Designing a minibinder against a DUF3106 protein

The target was the DUF3106 domain-containing protein from Comamonas terrigena.

Target sequence: MIGAERGPASKTCSPECQRDRNNDKEKKRYQRVKLTPAWQETRTDYLARLKDRLQNDAAFAARYVAGRRAAVRKYRAELEKDPVRWAKYQERHRAWFHNLTPEQRDNARAQNRAWYANLDPEFKRLFLLQLREKRAHKRLQELEGLHGQE

Starting binder sequence: DDDDDYLEFQIFQQEFQKMANDAQDEFKNSGGFSSSELEKLMRKAMSNLLDAFEDFFDDFGFDFDD

Co-folded model of the target and the binder:
């Protein structure tokens, strides 16, 4: 429970408020500079160096993944409040899945199988009920489509 | 780049599993399985996971015990 609590709120602008202002400034700068070939080259070089460091520095990789997980969790919590943004977020992840190689897909299947095998039996029963309900609802939607105005 | 897509998918998969594990932990930490409000919250969390992975589960083809 002891987390990294931010210090007391500023009398003028909280740390979160200041981050929002900084993010807006960077967004405007980003729009201005991304049209340049130099920016594209710099970003490509950055991504290549990031990939290399992730592969060769285990401590860095762990910190990077932890930060990405926290960001994804926070972003997802905001998106769940908006069905349109939520659907767009899900579509983005489906696209990533379709870009996997067969080996990468097999690895993901193995990880999911291992994860599923370790679930608590009573919780697993609840998960299966939700899956069955979702499939039944999908089947009903297909039948309703057949009775639609055609 | 291909490697960027794979890394992002791995993070997404890990977050999916973490969400389910967190829901499992909340279920177990509730002191039981009988609270209707806790069960409702967990069903909501599971539904969100299924929405996120609908095609993923179908494509992976493993049997979630009928």
């Amino acid at each position: 429970m002891i987390g990294a609590e931010r210090g007391p709120a500023s009398k003028t602008c909280s740390p979160e408020c200041q981050r929002d202002r900084n993010n807006d400034k960077e967004k405007k700068r980003y729009q201005r500079v991304k049209l340049t070939p130099a920016w594209q080259e710099t970003r490509t070089d950055y991504l290549a160096r990031l990939k290399d460091r992730l592969q060769n520095d285990a401590a860095f990789a762990a910190r990077y993944v932890a930060g990405r997980r926290a960001a994804v969790r926070k972003y997802r919590a905001e998106l769940e409040k908006d069905p349109v943004r939520w659907a767009k977020y899900q579509e983005r992840h489906r696209a990533w899945f379709h870009n996997l190689t067969p080996e990468q897909r097999d690895n993901a299947r193995a990880q999911n199988r291992a994860w599923y095998a370790n679930l608590d039996p009573e919780f697993k029963r609840l998960f299966l009920l939700q899956l069955r309900e979702k499939r039944a609802h999908k089947r009903l939607q297909e039948l309703e489509g057949l009775h639609g105005q055609e | 780049d291909d490697d960027d897509d794979y890394l992002e998918f791995q993070i997404f998969q890990q977050e999916f599993q973490k969400m389910a594990n967190d829901a499992q932990d909340e279920f177990k930490n509730s002191g039981g399985f009988s609270s209707s409000e806790l069960e409702k919250l967990m069903r909501k969390a599971m539904s969100n996971l299924l929405d996120a992975f609908e095609d993923f589960f179908d494509d992976f083809g493993f049997d979630f015990d009928d």

All structures and binding outcomes described here came from computation, and none was measured in an experiment.

Design 1. If D5E was made, the binder was predicted to bind the target about equally well. Binder D5, in the first helix, had rested against target W96 and N99 and hydrogen-bonded to N99. Glutamate, with the same charge and one more methylene, kept only the W96 contact, suggesting that the bond to N99 contributed little. The starting design was retained.

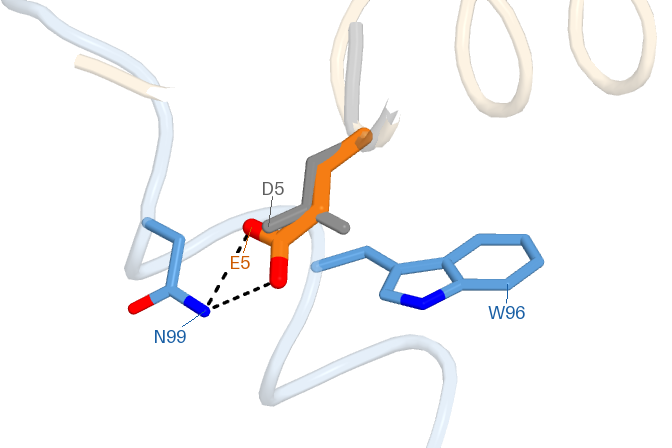
D5E beside target W96 and N99, with the old side chain in gray, the new one in orange and target residues in blue. The close-ups each come from a single predicted structure, whose polar contacts are dashed; only those that persist from model to model count as bonds in the text.

Design 2. Grafting D58Y onto the starting design left its predicted grip on the target essentially unchanged. Binder D58, in the loop after the second helix, had formed a salt bridge with target R135, and tyrosine lay against that arginine instead. Elsewhere, binder S47 gained a hydrogen bond to target K134, while binder F64 left target Y116 and F127. Gains and losses may have cancelled, and the mutation was not kept.

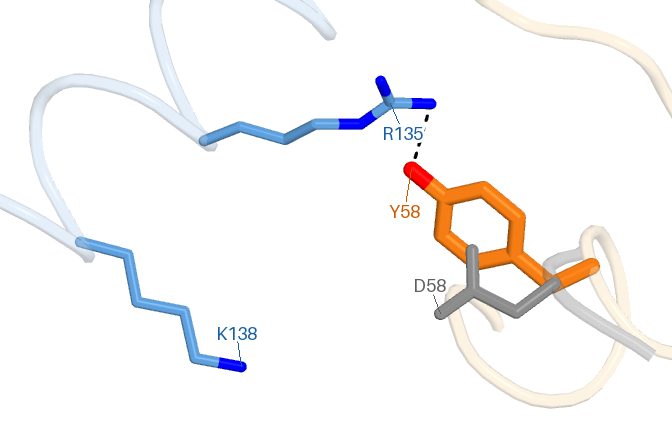
D58Y with target R135 and K138.

Design 3. When D4T/N21E was introduced, modelled binding stayed about the same. Both positions lay in the binder's first helix. D4 had only grazed target L47, and threonine found no lasting partner. At position 21, glutamate preserved the hydrogen bond to target W115, plausibly because either side chain can accept one from an indole. The starting design remained the best design so far.

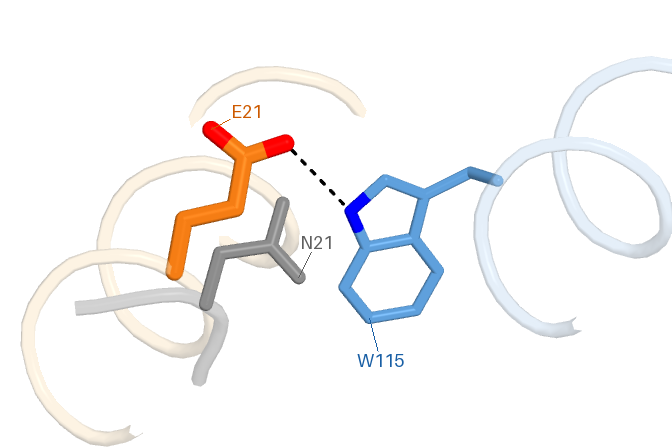
N21E with target W115, the old binder laid onto the new pose.

Design 4. In the presence of D51R, predicted binding appeared unaffected. Binder D51, in the second helix, had paired with target K134. Arginine reversed the charge and formed a salt bridge with target E80, but also came close to the positive target R76. Exchanging one ion pair for another apparently offered no net benefit, and D51 stayed.

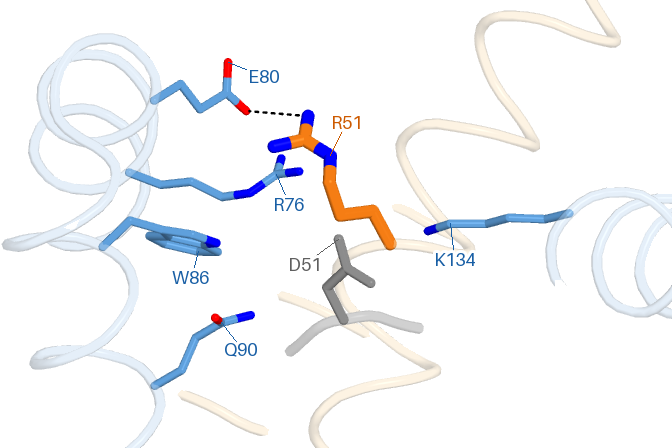
D51R with target R76, E80, W86, Q90 and K134.

Design 5. With D4E/L50F, the binder was expected to bind the target better. The longer acid at binder position 4 reached target R43 and formed a salt bridge that aspartate had not made. In the second helix, binder F50 touched the same target residues as leucine had: F127, Q130, L131 and K134. Its larger ring may have covered that partly hydrophobic patch more fully, although neither mutation was tested alone. This became the best design so far.

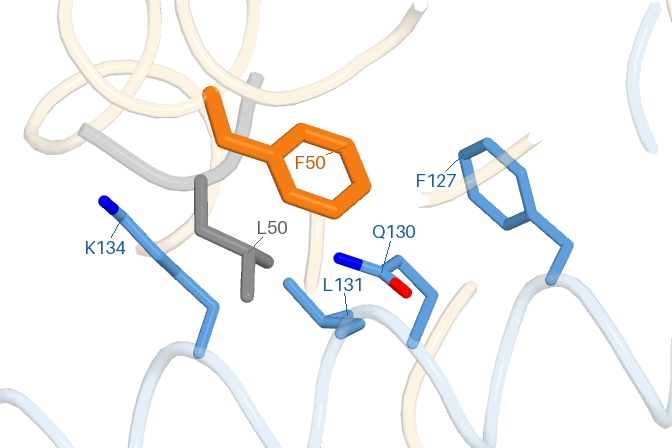
L50F with target F127, Q130, L131 and K134.

Design 6. Grafting M46I onto design 5 improved its computed grip on the target. Binder M46, in the second helix, had been making only marginal contact with target F127, whereas isoleucine settled against target F123, L126, F127 and Q130. A branched, less flexible side chain probably suited this largely nonpolar surface. The binder also shifted, with its F9 gaining contact with target W96 and its F12 leaving target H93, so the benefit may not have been purely local. M46I was carried forward.

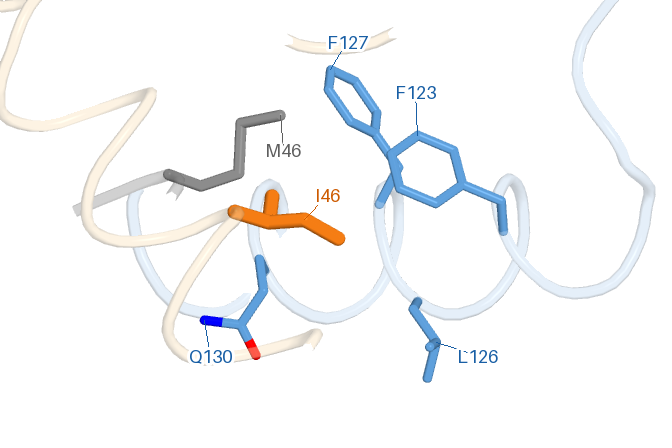
M46I with target F123, L126, F127 and Q130, the old binder laid onto the new pose.

Design 7. When F56L/D59Y was introduced into the best design so far, predicted binding was weakened. Binder F56, late in the second helix, had lain against target V72, Y89 and H93, while leucine merely brushed target R94. In the binder's loop, Y59 made firmer contact with target F97 than aspartate had, and its backbone hydrogen-bonded to target R109. The pose moved, and binder D55 lost its salt bridge to target R76. These losses may have outweighed the tyrosine's gains, and the pair was dropped.

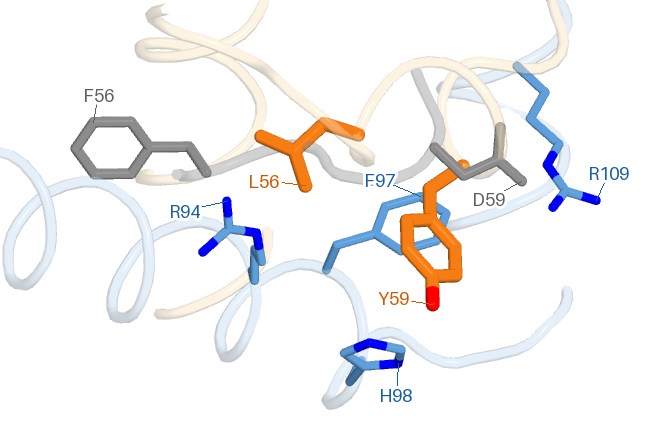
F56L/D59Y with target R94, F97, H98 and R109, the old binder laid onto the new pose.

Design 8. In the presence of Y6T/D58Q, modelled binding appeared greatly diminished. Binder Y6, in the first helix, had covered target L100 and Q104 and hydrogen-bonded to N107. The much smaller threonine still touched L100 and bonded to Q104, but no longer reached N107. Neutral glutamine at binder position 58 gave up a salt bridge to target K138 and contact with target R94. The pose also shifted, and either mutation could have caused the decline. Design 6 remained the best design so far.

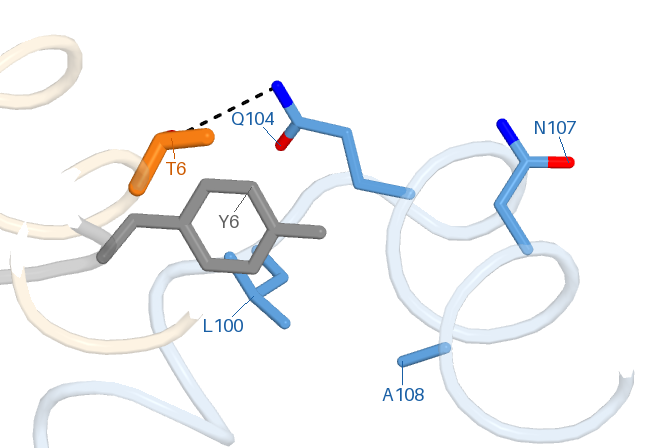
Y6T with target L100, Q104, N107 and A108.

Design 9. With E8L/F56L, the binder was predicted to bind better. Binder E8, in the first helix, had formed a salt bridge with target R68 and touched W96. Leucine instead nestled against target Y64 and R68, whose ring and aliphatic stem can both suit a nonpolar neighbor, and binder E4 gained a hydrogen bond to Y64. Binder L56 now met target R69 and V72, where phenylalanine had met V72, Y89 and H93. Since F56L had also appeared in design 7, its effect may have depended on the accompanying mutation, or E8L may have supplied the gain. Both were kept in the new best design so far.

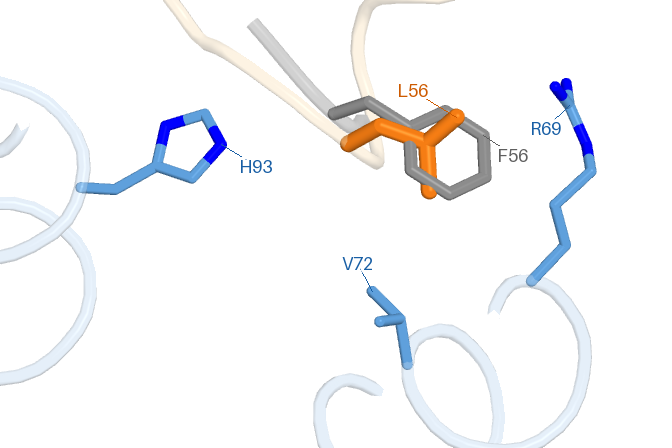
F56L with target R69, V72 and H93, the old binder laid onto the new pose.

Design 10. Grafting D5E/F33S onto design 9 greatly loosened its predicted grip. Binder D5 by now formed a salt bridge with target R68, which glutamate exchanged for contact with target W96. Binder position 33, in the loop between the helices, had no stable target contact as either residue, although binder R43 lost its hydrogen bond to target Q130. D5E had been neutral in design 1, but it had no salt bridge to lose there. Removing phenylalanine might also have disturbed the binder's own packing. Neither mutation was kept.

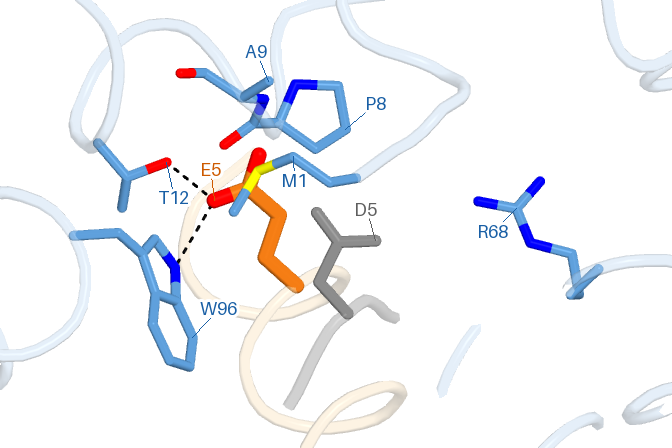
D5E with target M1, P8, A9, T12, R68 and W96.

Design 11. When D55E/F60Y was introduced, computed binding was weakened. In the second helix, binder D55 had only skimmed the target, whereas glutamate formed salt bridges with target R69 and R73. Binder Y60, in the following loop, touched target W96 but lacked the backbone hydrogen bond that F60 had made to target N112. Binder Q13 also lost its bond to N112, bonding to target Q111 instead. The new ion pairs perhaps could not compensate for this rearrangement, and the pair was discarded.

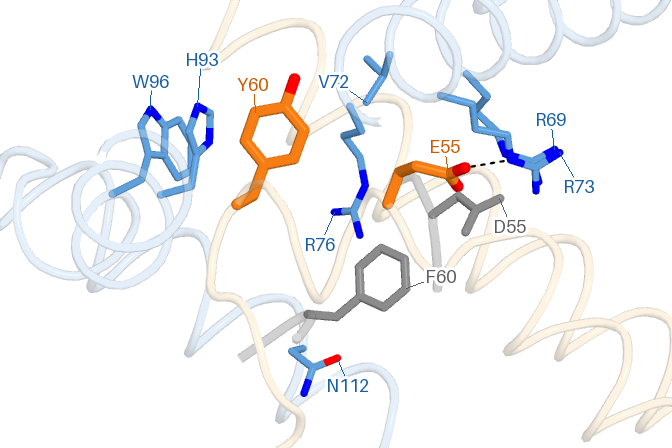
D55E/F60Y with target R69, V72, R73, R76, H93, W96 and N112.

Design 12. In the presence of D5E/A23L, predicted binding appeared diminished. Binder E5 again lacked the salt bridge to target R68, this time touching and hydrogen-bonding to target W96. Later in the first helix, binder L23 met target F123 just as alanine had, so its extra bulk reached no new partner. The lost ion pair was a plausible cause, though not an isolated one, and design 9 was retained.

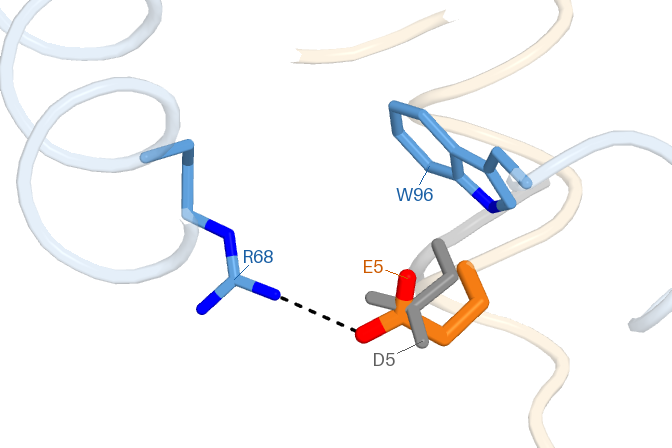
D5E with target R68 and W96.

Design 13. With A23L/F33S, the binder was expected to bind worse. Binder L23 once more touched only target F123, and the backbone of binder S33 gained a hydrogen bond to target E122. Farther away, binder E4 lost its bond to target Y64 and binder L56 left target R69. Contacts at the mutated sites did not explain the decline, and neither mutation was carried forward.

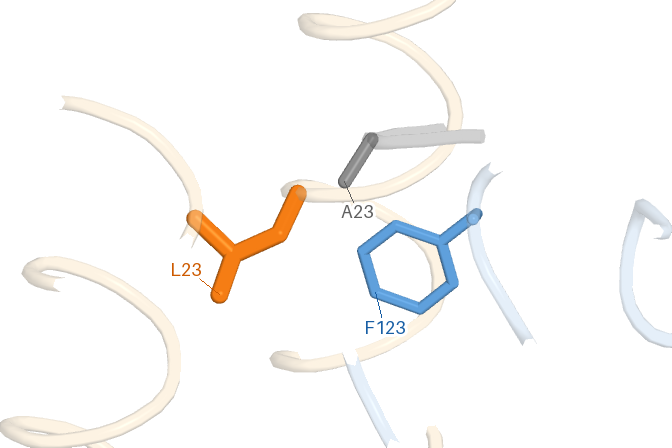
A23L with target F123.

Design 14. Grafting R43Y onto the best design so far sharply loosened its modelled grip. Binder R43, in the second helix, had lain along target L126, L129 and Q130, hydrogen-bonded to Q130 and formed a salt bridge with E133. Tyrosine retained contact with L129 and Q130, with a backbone hydrogen bond to the latter, but lost L126 and E133. Arginine probably fitted because its long stem covered the leucines while its charged tip met the acid. The arginine was kept.

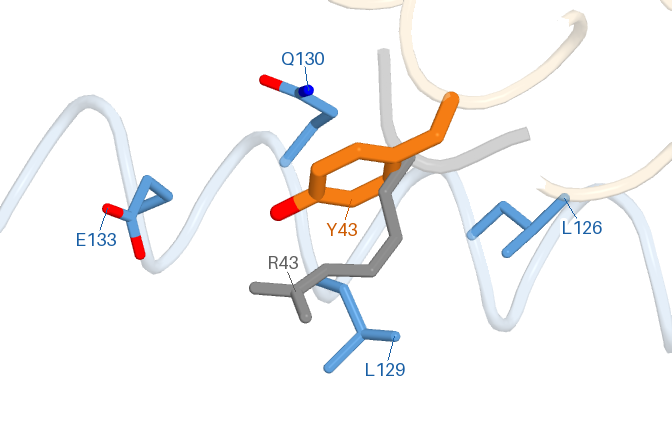
R43Y with target L126, L129, Q130 and E133.

Design 15. When Q24N was introduced, predicted binding was weakened. Binder Q24, in the first helix, had rested on target L119, D120 and F123 and hydrogen-bonded to the D120 backbone. Asparagine preserved that bond but no longer packed against D120, and distant binder D63 lost its salt bridge to target R113. Glutamine's extra methylene may have helped seat the binder, and Q24 stayed.

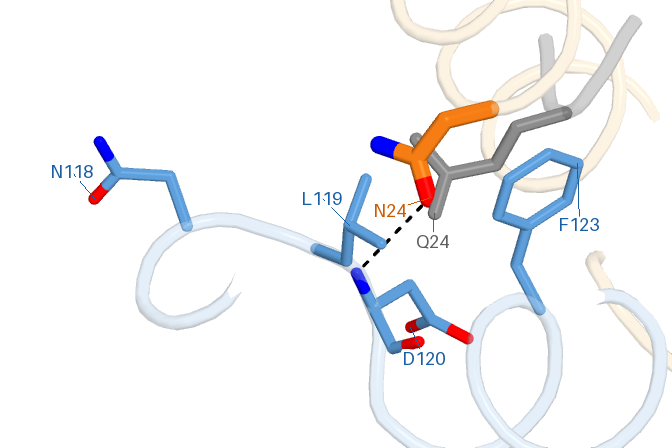
Q24N with target N118, L119, D120 and F123.

Design 16. In the presence of Q14R/F33S, computed binding appeared much diminished. Binder Q14, in the first helix, had scarcely touched target Q111, while arginine hydrogen-bonded to the backbone of target L54. Binder S33 had no lasting target contact. Elsewhere, binder E4 lost its bond to target Y64 and binder E39 lost its salt bridge to target R125. Added positive charge may have been unwelcome on this basic target, but all three designs containing F33S fared worse, so the cause remained uncertain. The pair was not kept.

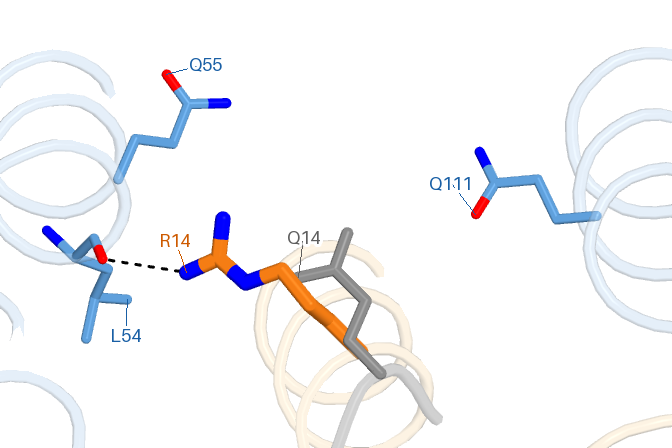
Q14R with target L54, Q55 and Q111.

Design 9 was the best overall. It carried D4E/E8L/M46I/L50F/F56L and was predicted to bind far better than the starting design, with a confidently modelled interface.

Final binder sequence: DDDEDYLLFQIFQQEFQKMANDAQDEFKNSGGFSSSELEKLMRKAISNLFDAFEDLFDDFGFDFDD

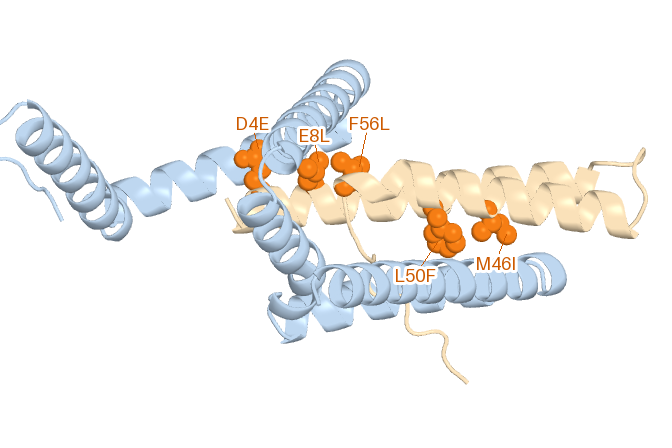
The whole final complex, with the target in pale blue, the binder in pale orange and side chains that differ from the start as orange spheres.

The predictions favored hydrophobic side chains against target F123, L126, F127 and L131, supplied in part by binder I46 and F50, with M46I the only improvement traced to a single mutation. They also favored binder L8 against target Y64 and R68 and binder L56 against target R69 and V72, though only as a pair. In the final model, aromatic binder residues covered further surface: Y6 on target L100 and Q104, F9 on target W96 and F97, and F64 on target W115, Y116 and F127.

Among polar positions, the clearest predicted preferences were for arginine over tyrosine at binder position 43, reaching target E133, and glutamine over asparagine at position 24, beside target D120. The best model also placed binder E4 and D5 against target R68, and binder D58 against target K138. The predictions argued against shortening Q24 or giving up the charge of R43 and, less certainly because the mutations came in pairs, against shrinking Y6 or F33, enlarging A23, or lengthening D5 once it had engaged R68. A new salt bridge or hydrogen bond did not by itself ensure better predicted binding.